Side-chain replacements in a nanobody modelled against the UvrC GIY-YIG domain

A phenylalanine on a helix is the landmark of this site on the GIY-YIG domain of UvrABC system protein C from Methanococcoides burtonii. Nearby lie a helical arginine and a short strand bearing aspartates. The binder is a 112-residue nanobody (VHH). All structures and binding outcomes described here come from computation, not measurement.

Target sequence: ELPGVYLMKDISDNIIYIGKAKSLKKRVSQYFQSSKNHSSKTRAMVRKIADVDYIVTESEVAALILEANLVKKNRPHYNI

Starting nanobody: EVQLVESGGGLVQAGGSLRLSCVASGIDIEDANMAWYRQPPGNERDWVATILVRATFLADSVKGRFTVSRDNAKNTLYLQMNSLEPEDTATYYCWDNENEIWGQGTLVTVSS

Structure prediction before any mutation:
Amino acid sequence: ELPGVYLMKDISDNIIYIGKAKSLKKRVSQYFQSSKNHSSKTRAMVRKIADVDYIVTESEVAALILEANLVKKNRPHYNI
Amino acid sequence: EVQLVESGGGLVQAGGSLRLSCVASGIDIEDANMAWYRQPPGNERDWVATILVRATFLADSVKGRFTVSRDNAKNTLYLQMNSLEPEDTATYYCWDNENEIWGQGTLVTVSS
């Protein structure tokens, strides 16, 4: 139910992917469900996730803006 | 050789509890991403839970009733299942994400 940005981190605490969501916990849990086809890139990323951090935002629009800024700043490996 | 062996399944009445174990050999589970899945009779395997190095995630259908944990000294992954419902009847599988290895499964039958 909480909108915001999620930061997927590897075992060394490097940010490897940044995404946004309307409902943070629902979106993040979908990465670990096997009922959907994941691309090989997504499967490789999921194998490396050691932790996930969240930044809750006031709205979906705020999440979109924050995500864009964080992707530009961090250039995570899995954000093409 | 990487091997996963599940145990702890059985017949239990609705409302009851079971703890499933997954003993690993050939890998060190301390830093592994691991998961529990279940396959209800006549259905596909469904994701139940994932444990990462520093996080856990549960399927909505089991949230608040199931807990996933590991005991690094015993190299064992656990699934604690409370408030069991007949819909939880399934063969439960342990999965290692790194090597993409499944265990053989342990059957849980929940009667009403």
């Amino acid at each position: 139910e909480l909108p915001g940005v999620y930061l997927m981190k590897d075992i060394s605490d490097n940010i490897i992917y940044i995404g946004k969501a309307k409902s943070l916990k629902k979106r993040v849990s979908q990465y670990f469900q096997s009922s959907k086809n994941h691309s090989s890139k997504t499967r490789a990323m999921v194998r490396k996730i050691a932790d996930v951090d969240y930044i809750v935002t006031e709205s979906e629009v705020a999440a979109l803006i924050l995500e864009a800024n964080l992707v530009k700043k961090n250039r995570p490996h899995y954000n093409i | 050789e990487v091997q996963l062996v599940e145990s702890g399944g059985g017949l239990v009445q609705a409302g009851g509890s079971l703890r499933l174990s997954c003993v690993a050999s050939g890998i060190d589970i301390e830093d592994a991403n691991m998961a529990w899945y279940r396959q209800p009779p006549g259905n596909e395997r469904d994701w139940v839970a994932t444990i990462l190095v520093r996080a856990t995630f549960l399927a909505d259908s089991v949230k608040g009733r199931f807990t996933v944990s590991r005991d690094n000294a015993k190299n064992t992954l656990y699934l604690q299942m409370n408030s069991l419902e007949p819909e939880d009847t399934a063969t439960y599988y342990c999965w290692d994400n790194e090597n993409e290895i499944w265990g053989q499964g342990t059957l849980v039958t929940v009667s009403s």

Residues are numbered sequentially along each chain, without an antibody numbering scheme. In the starting model, binder W47, T50, L52 and F57 gather around target F32, while CDR2 runs along target A50 and D51. In CDR1, binder D31 rests on target I11 and binder N33 hydrogen-bonds to the target backbone. Each variant is compared with the parent sequence, meaning the best design up to that point. Replacements always refer to the binder.

Variant 1. L52N is predicted to destabilize the complex severely. The parent's CDR2 leucine lies against target F32, I49 and A50, whereas the asparagine variant cannot be placed with confidence. A short polar amide is probably a poor cover for this nonpolar patch. The parent sequence is retained.

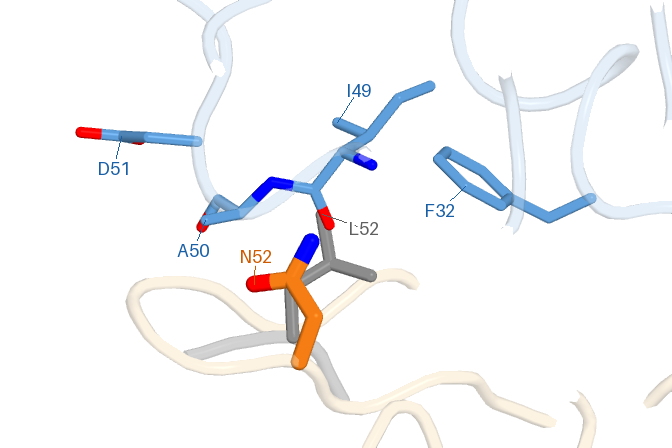
L52N laid onto the parent's pose near target F32, I49, A50 and D51, with the old side chain in gray, the new one in orange and target residues in blue. In every panel, a dashed line is a polar contact in that particular model; the text follows the consensus of the predictions, so the two can differ.

Variant 2. With L52F+R54L, computed binding goes down sharply, and no reliable pose remains. The pair puts a ring in place of the leucine beside target F32 and removes the CDR2 arginine that forms a salt bridge with target D51. Crowding or lost charge pairing could be responsible, and neither replacement is kept.

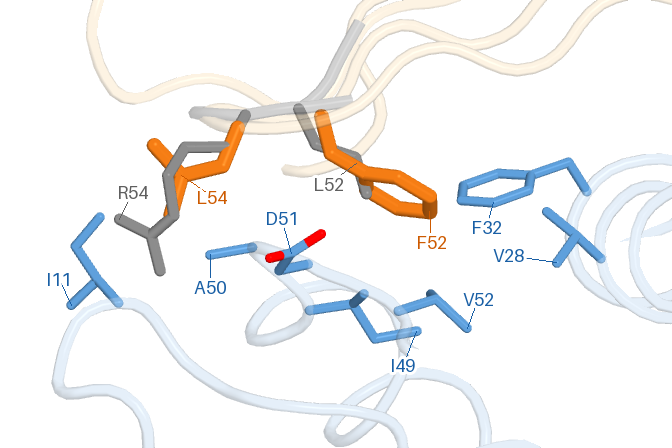
L52F+R54L with target I11, V28, F32, I49, A50, D51 and V52.

Variant 3. L52Y is strongly disfavored by the calculation and is dropped. The leucine's contacts with target F32, I49 and A50 give way to an uncertain binding mode. Since this replacement is made alone, it suggests that a broad, rigid ring fits the space badly.

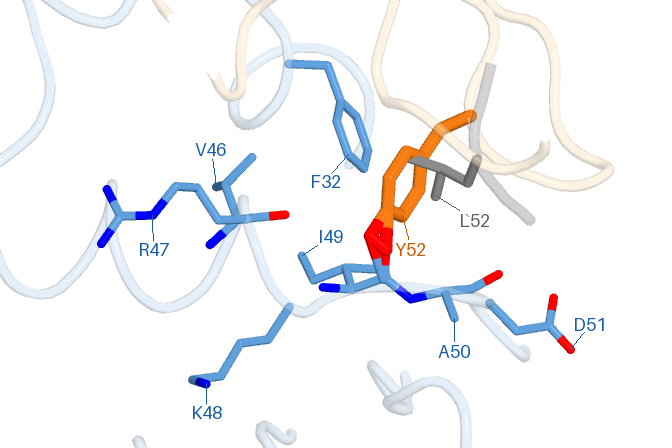
L52Y with target F32 and V46 through D51.

Variant 4. N33Q ranks about level with the parent sequence, which stays in place. In CDR1, the asparagine hydrogen-bonds to the backbone of target V46, R47 and I49. Glutamine carries the same amide on a longer arm and keeps the bonds to V46 and I49, apparently an adequate substitute.

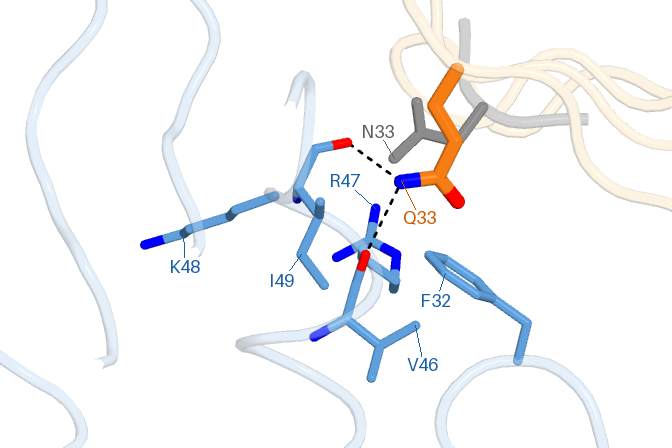
N33Q with target F32, V46, R47, K48 and I49.

Variant 5. The predicted effect of L52K is neutral, so it is not adopted. Lysine still touches target F32, now also lies against target R47, and hydrogen-bonds to the backbone of R47 and I49. The pose shifts, and binder N33 trades its bonds to target V46 and I49 for one to the F32 backbone. Lysine's flexible carbon chain may stand in for leucine in a way that asparagine and tyrosine cannot.

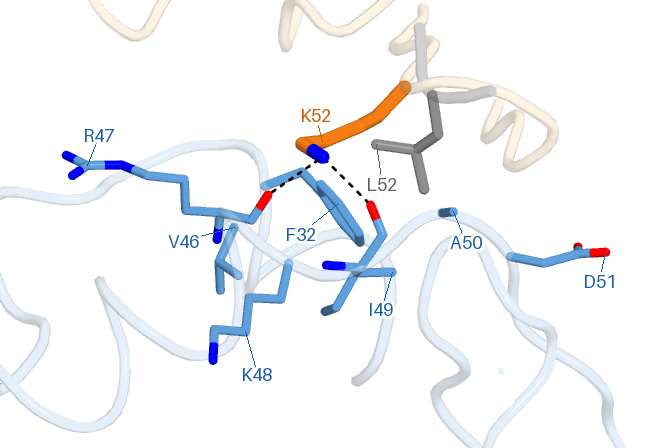
L52K with target F32 and V46 through D51.

Variant 6. A55P+N97A ranks far lower and is discarded. In the parent, binder A55 in CDR2 only grazes target A50 and D51, and binder N97 in CDR3 rests against target R47. The variant has no dependable pose. Proline might distort CDR2, since it restricts the backbone and lacks an amide hydrogen, but the two replacements are not separated here.

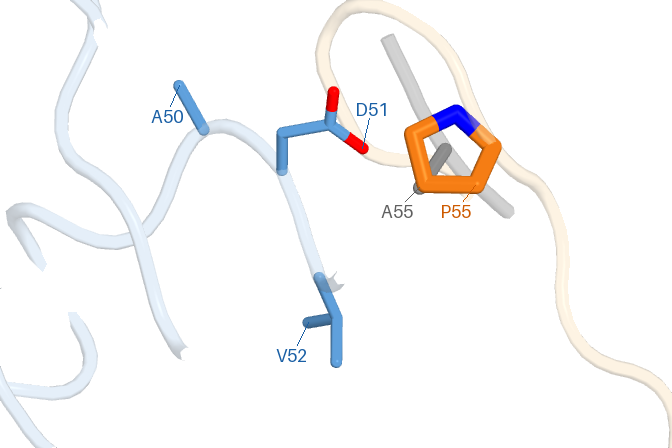
A55P with target A50, D51 and V52.

Variant 7. N33W+L52I is predicted to destabilize the complex greatly, and the parent sequence stands. A bulky indole replaces the amide that bonds to the target backbone, while a side chain branched next to the main chain replaces the leucine on target F32. Either could upset the fit, and the model is too uncertain to show which.

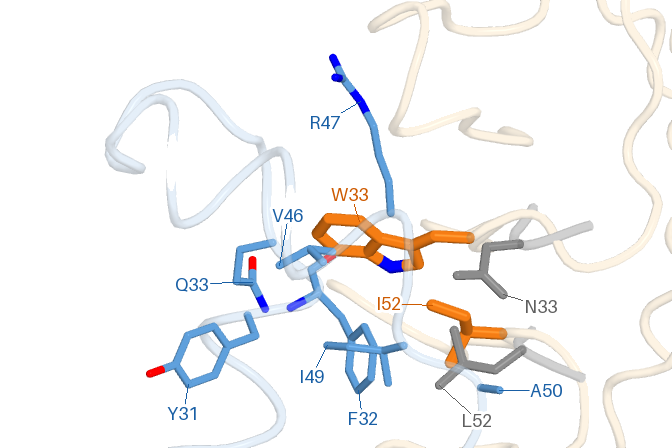
N33W+L52I with target Y31, F32, Q33, V46, R47, I49 and A50.

Variant 8. Computed binding is essentially unchanged by N33Y, which is not carried forward. Tyrosine gives up the hydrogen bonds to the backbone of target V46, R47 and I49 and instead leans on target F32 and R47. Packing seems to compensate, so this position tolerates at least one aromatic residue.

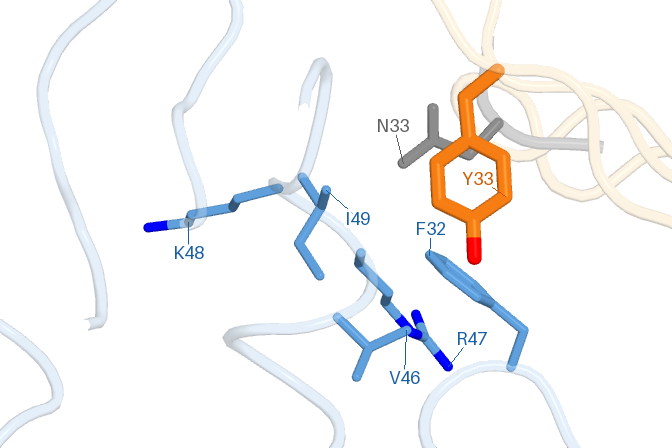
N33Y with target F32, V46, R47, K48 and I49.

Variant 9. The predicted effect of E100I is negative, and the glutamate stays. Both side chains at this CDR3 position make only marginal contact with target R47, so direct contacts do not explain the result. Loss of a negative charge near the arginine is one possibility.

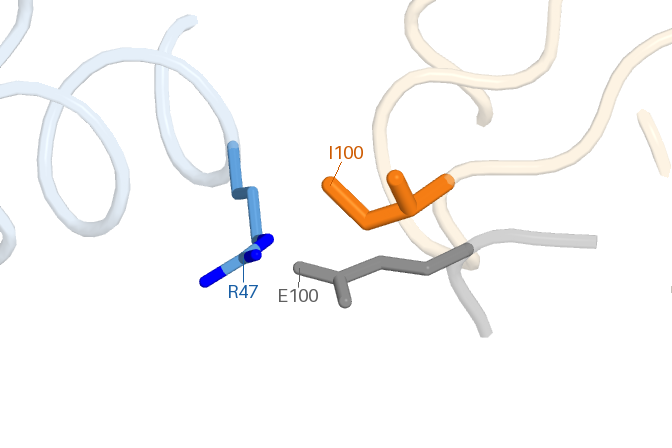
E100I with target R47.

Variant 10. For L52G+R54P, computed binding goes down steeply and no credible pose is found. Glycine strips away the side chain covering target F32, I49 and A50. Proline removes the charge that pairs with target D51, along with a backbone hydrogen donor beside target A50. Both are plausible liabilities, and the pair is rejected.

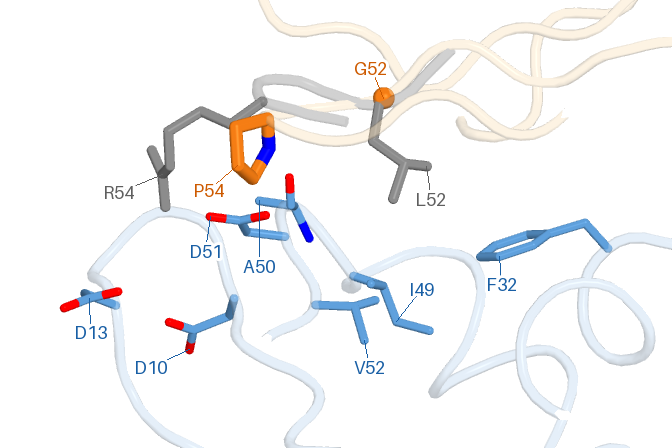
L52G+R54P laid onto the parent's pose near target D10, D13, F32 and I49 through V52.

Variant 11. T50S is neither favored nor disfavored by the calculation. The CDR2 threonine packs against target F32, whereas serine, lacking the methyl group, hydrogen-bonds to that residue's backbone. Binder Y37 gains a hydrogen bond to the backbone of target S34, and binder W95 comes to rest on S34. The exchanges appear to balance, and threonine is retained.

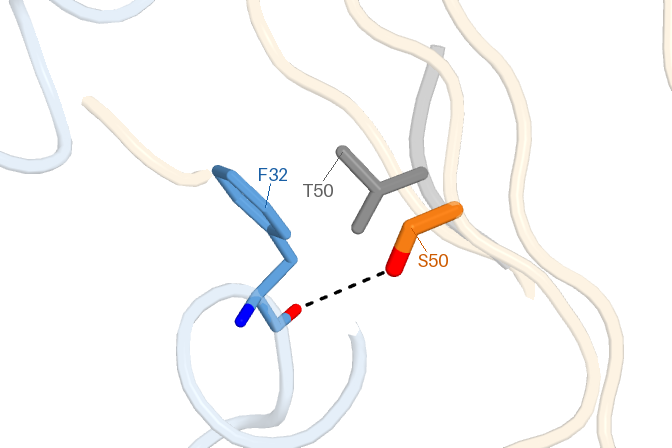
T50S with target F32.

Variant 12. V53R is predicted to stabilize the complex. The CDR2 valine merely lies against target A50. Arginine forms salt bridges with target D13 and D51 and hydrogen-bonds to the backbone of target I11, while its own main chain bonds to that of A50. A long, positive side chain probably suits the position because it reaches acidic groups on both the loop and the strand. This variant becomes the parent sequence.

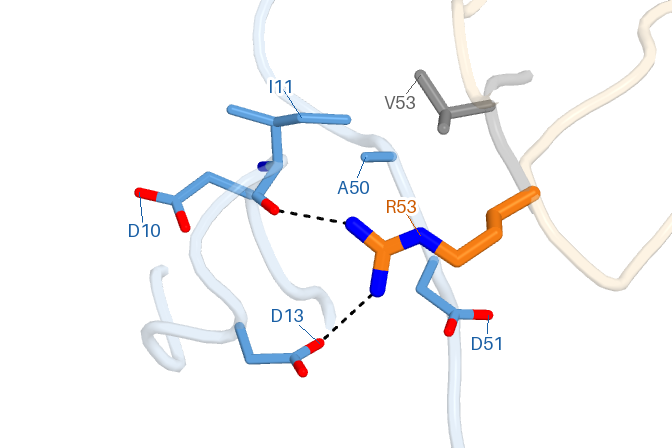
V53R with target D10, I11, D13, A50 and D51.

Variant 13. N33Q, now made alongside binder R53, ranks higher and is carried forward. In this background, asparagine and glutamine both hydrogen-bond to the backbone of target V46 and I49, so the contacts do not account for the gain. The longer arm may offer better geometry. The contrast with variant 4 suggests that a replacement's value depends on the surrounding sequence.

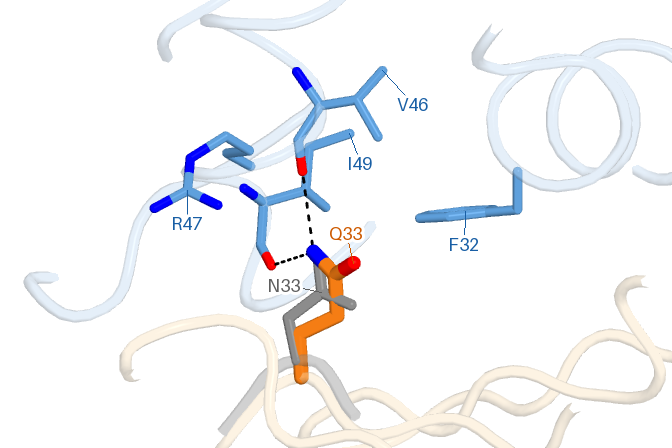
N33Q with target F32, V46, R47 and I49.

Variant 14. N97M leaves computed binding about where it was. In the current parent, this CDR3 asparagine touches target R47 and hydrogen-bonds to its backbone. Methionine keeps only the packing, and binder Q33 gains contact with target F32. The hydrogen bond therefore seems dispensable, but the replacement is not kept.

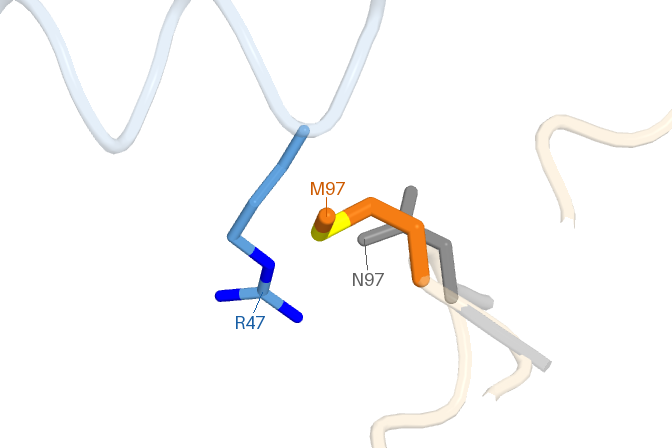
N97M with target R47.

Variant 15. A55H+N97A is strongly favored by the calculation and becomes the parent sequence. Binder A55 has no persistent target contact, whereas histidine hydrogen-bonds to the backbone of target V52 and packs against target V52 and Y54. Alanine at binder position 97 still touches target R47 but loses the backbone bond. Elsewhere, binder Q33 settles on target F32, binder R53 packs against target D51, and binder R54 bonds to the target V52 backbone. A longer contact along the strand is a plausible explanation, although neither replacement is tested alone. The result also shows that N97A, part of variant 6, can be tolerated.

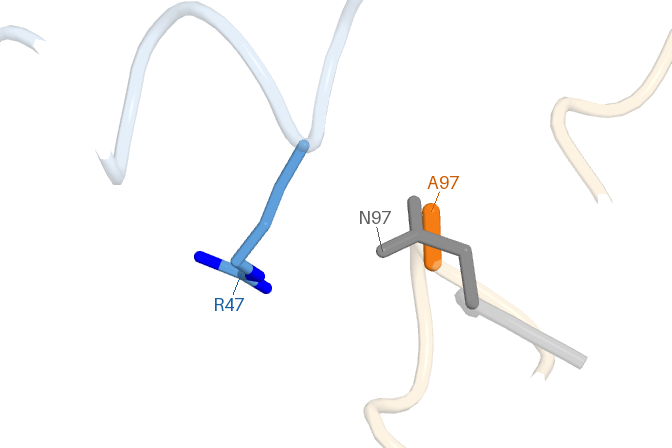
N97A with target R47.

Variant 16. T50D+R53L ranks far lower, has no trustworthy pose and is set aside. Aspartate brings a charge to a position that packs against target F32, and leucine cannot make the arginine's salt bridges with target D13 and D51. Both changes run against the local chemistry, though their separate costs are unknown.

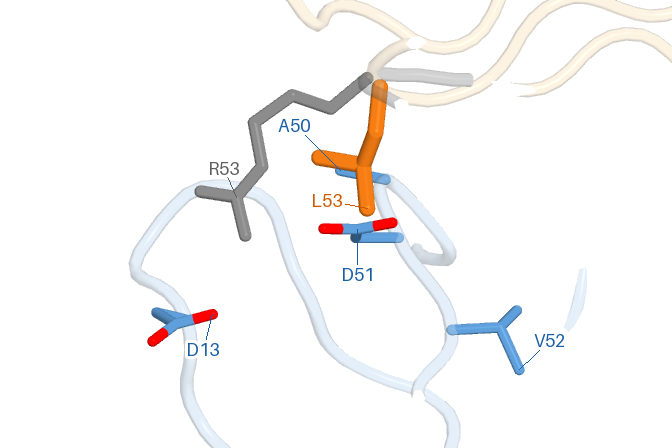
R53L laid onto the parent's pose near target D13, A50, D51 and V52.

Variant 17. The predicted effect of R54P is strongly negative, so arginine is retained. In the parent it forms salt bridges with target D51 and D53 and hydrogen-bonds to the backbone of target V52. Proline only brushes D51, and neighboring binder R53 loses its own salt bridge to that residue. A gained contact between binder D31 and target I11 does not compensate. The loss probably reflects missing charge, a constrained loop, or both.

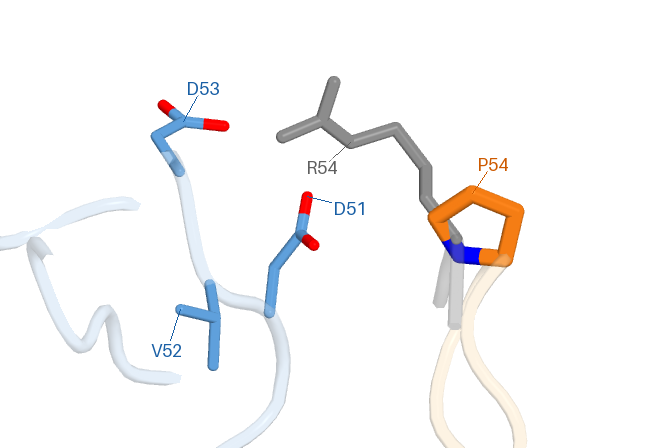
R54P with target D51, V52 and D53.

Variant 18. A32S makes no appreciable difference to computed binding and is not adopted. Alanine and serine at this CDR1 position both sit at the fringe of target I11, and the added hydroxyl finds no evident target partner.

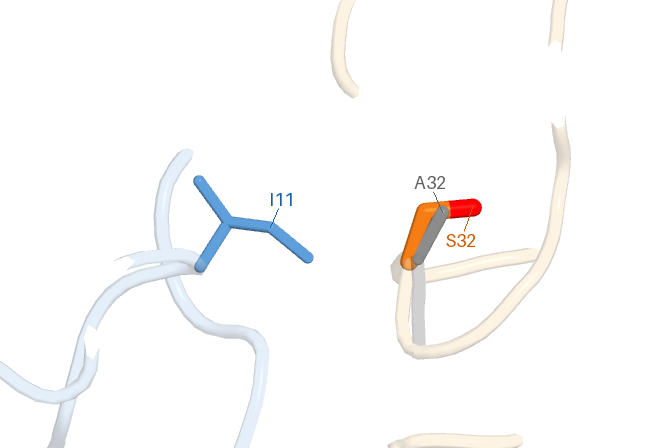
A32S with target I11.

The best design overall is variant 15, which carries N33Q+V53R+A55H+N97A. It ranks far higher than the starting nanobody, and its interface is predicted with confidence.

Final nanobody: EVQLVESGGGLVQAGGSLRLSCVASGIDIEDAQMAWYRQPPGNERDWVATILRRHTFLADSVKGRFTVSRDNAKNTLYLQMNSLEPEDTATYYCWDAENEIWGQGTLVTVSS

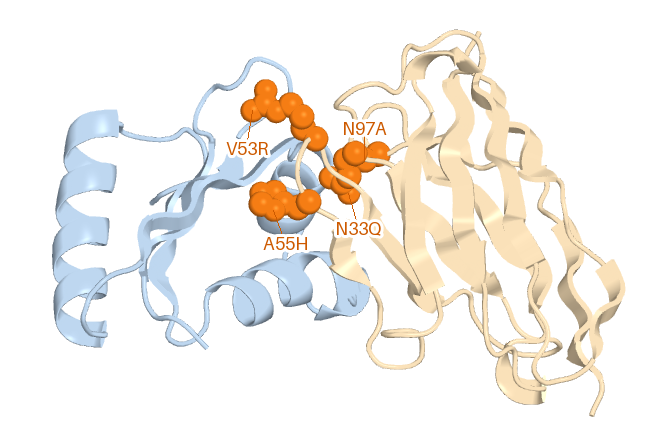
The final complex, with the target in pale blue, the binder in pale orange and side chains that differ from the start as orange spheres.

The predictions favor a binder that covers target F32 with nonpolar surface and meets the adjacent acidic strand with positive charge. Binder W47, T50, L52 and F57 supply that cover. Position 52 appears to need a flexible aliphatic chain: leucine serves and lysine is tolerated, whereas asparagine and tyrosine are strongly disfavored. Position 50 accepts threonine or serine.

Along the strand, the predictions favor arginine at binder position 53, reaching target D13 and D51, and at 54, reaching target D51 and D53. Histidine at 55 continues the contact to target V52 and Y54, and is favored in combination with alanine at 97. Glutamine at binder position 33 is preferred once R53 is present, and it bonds to the backbone of target V46 and I49. Glutamate is preferred to isoleucine at binder position 100, where it forms a salt bridge with target R47 in the final model.

The calculations argue against proline at binder position 54 and against short polar or aromatic residues at 52. They also give reason for caution, from paired replacements only, about glycine or isoleucine at 52, tryptophan at 33, aspartate at 50, proline at 55 and leucine in place of either CDR2 arginine.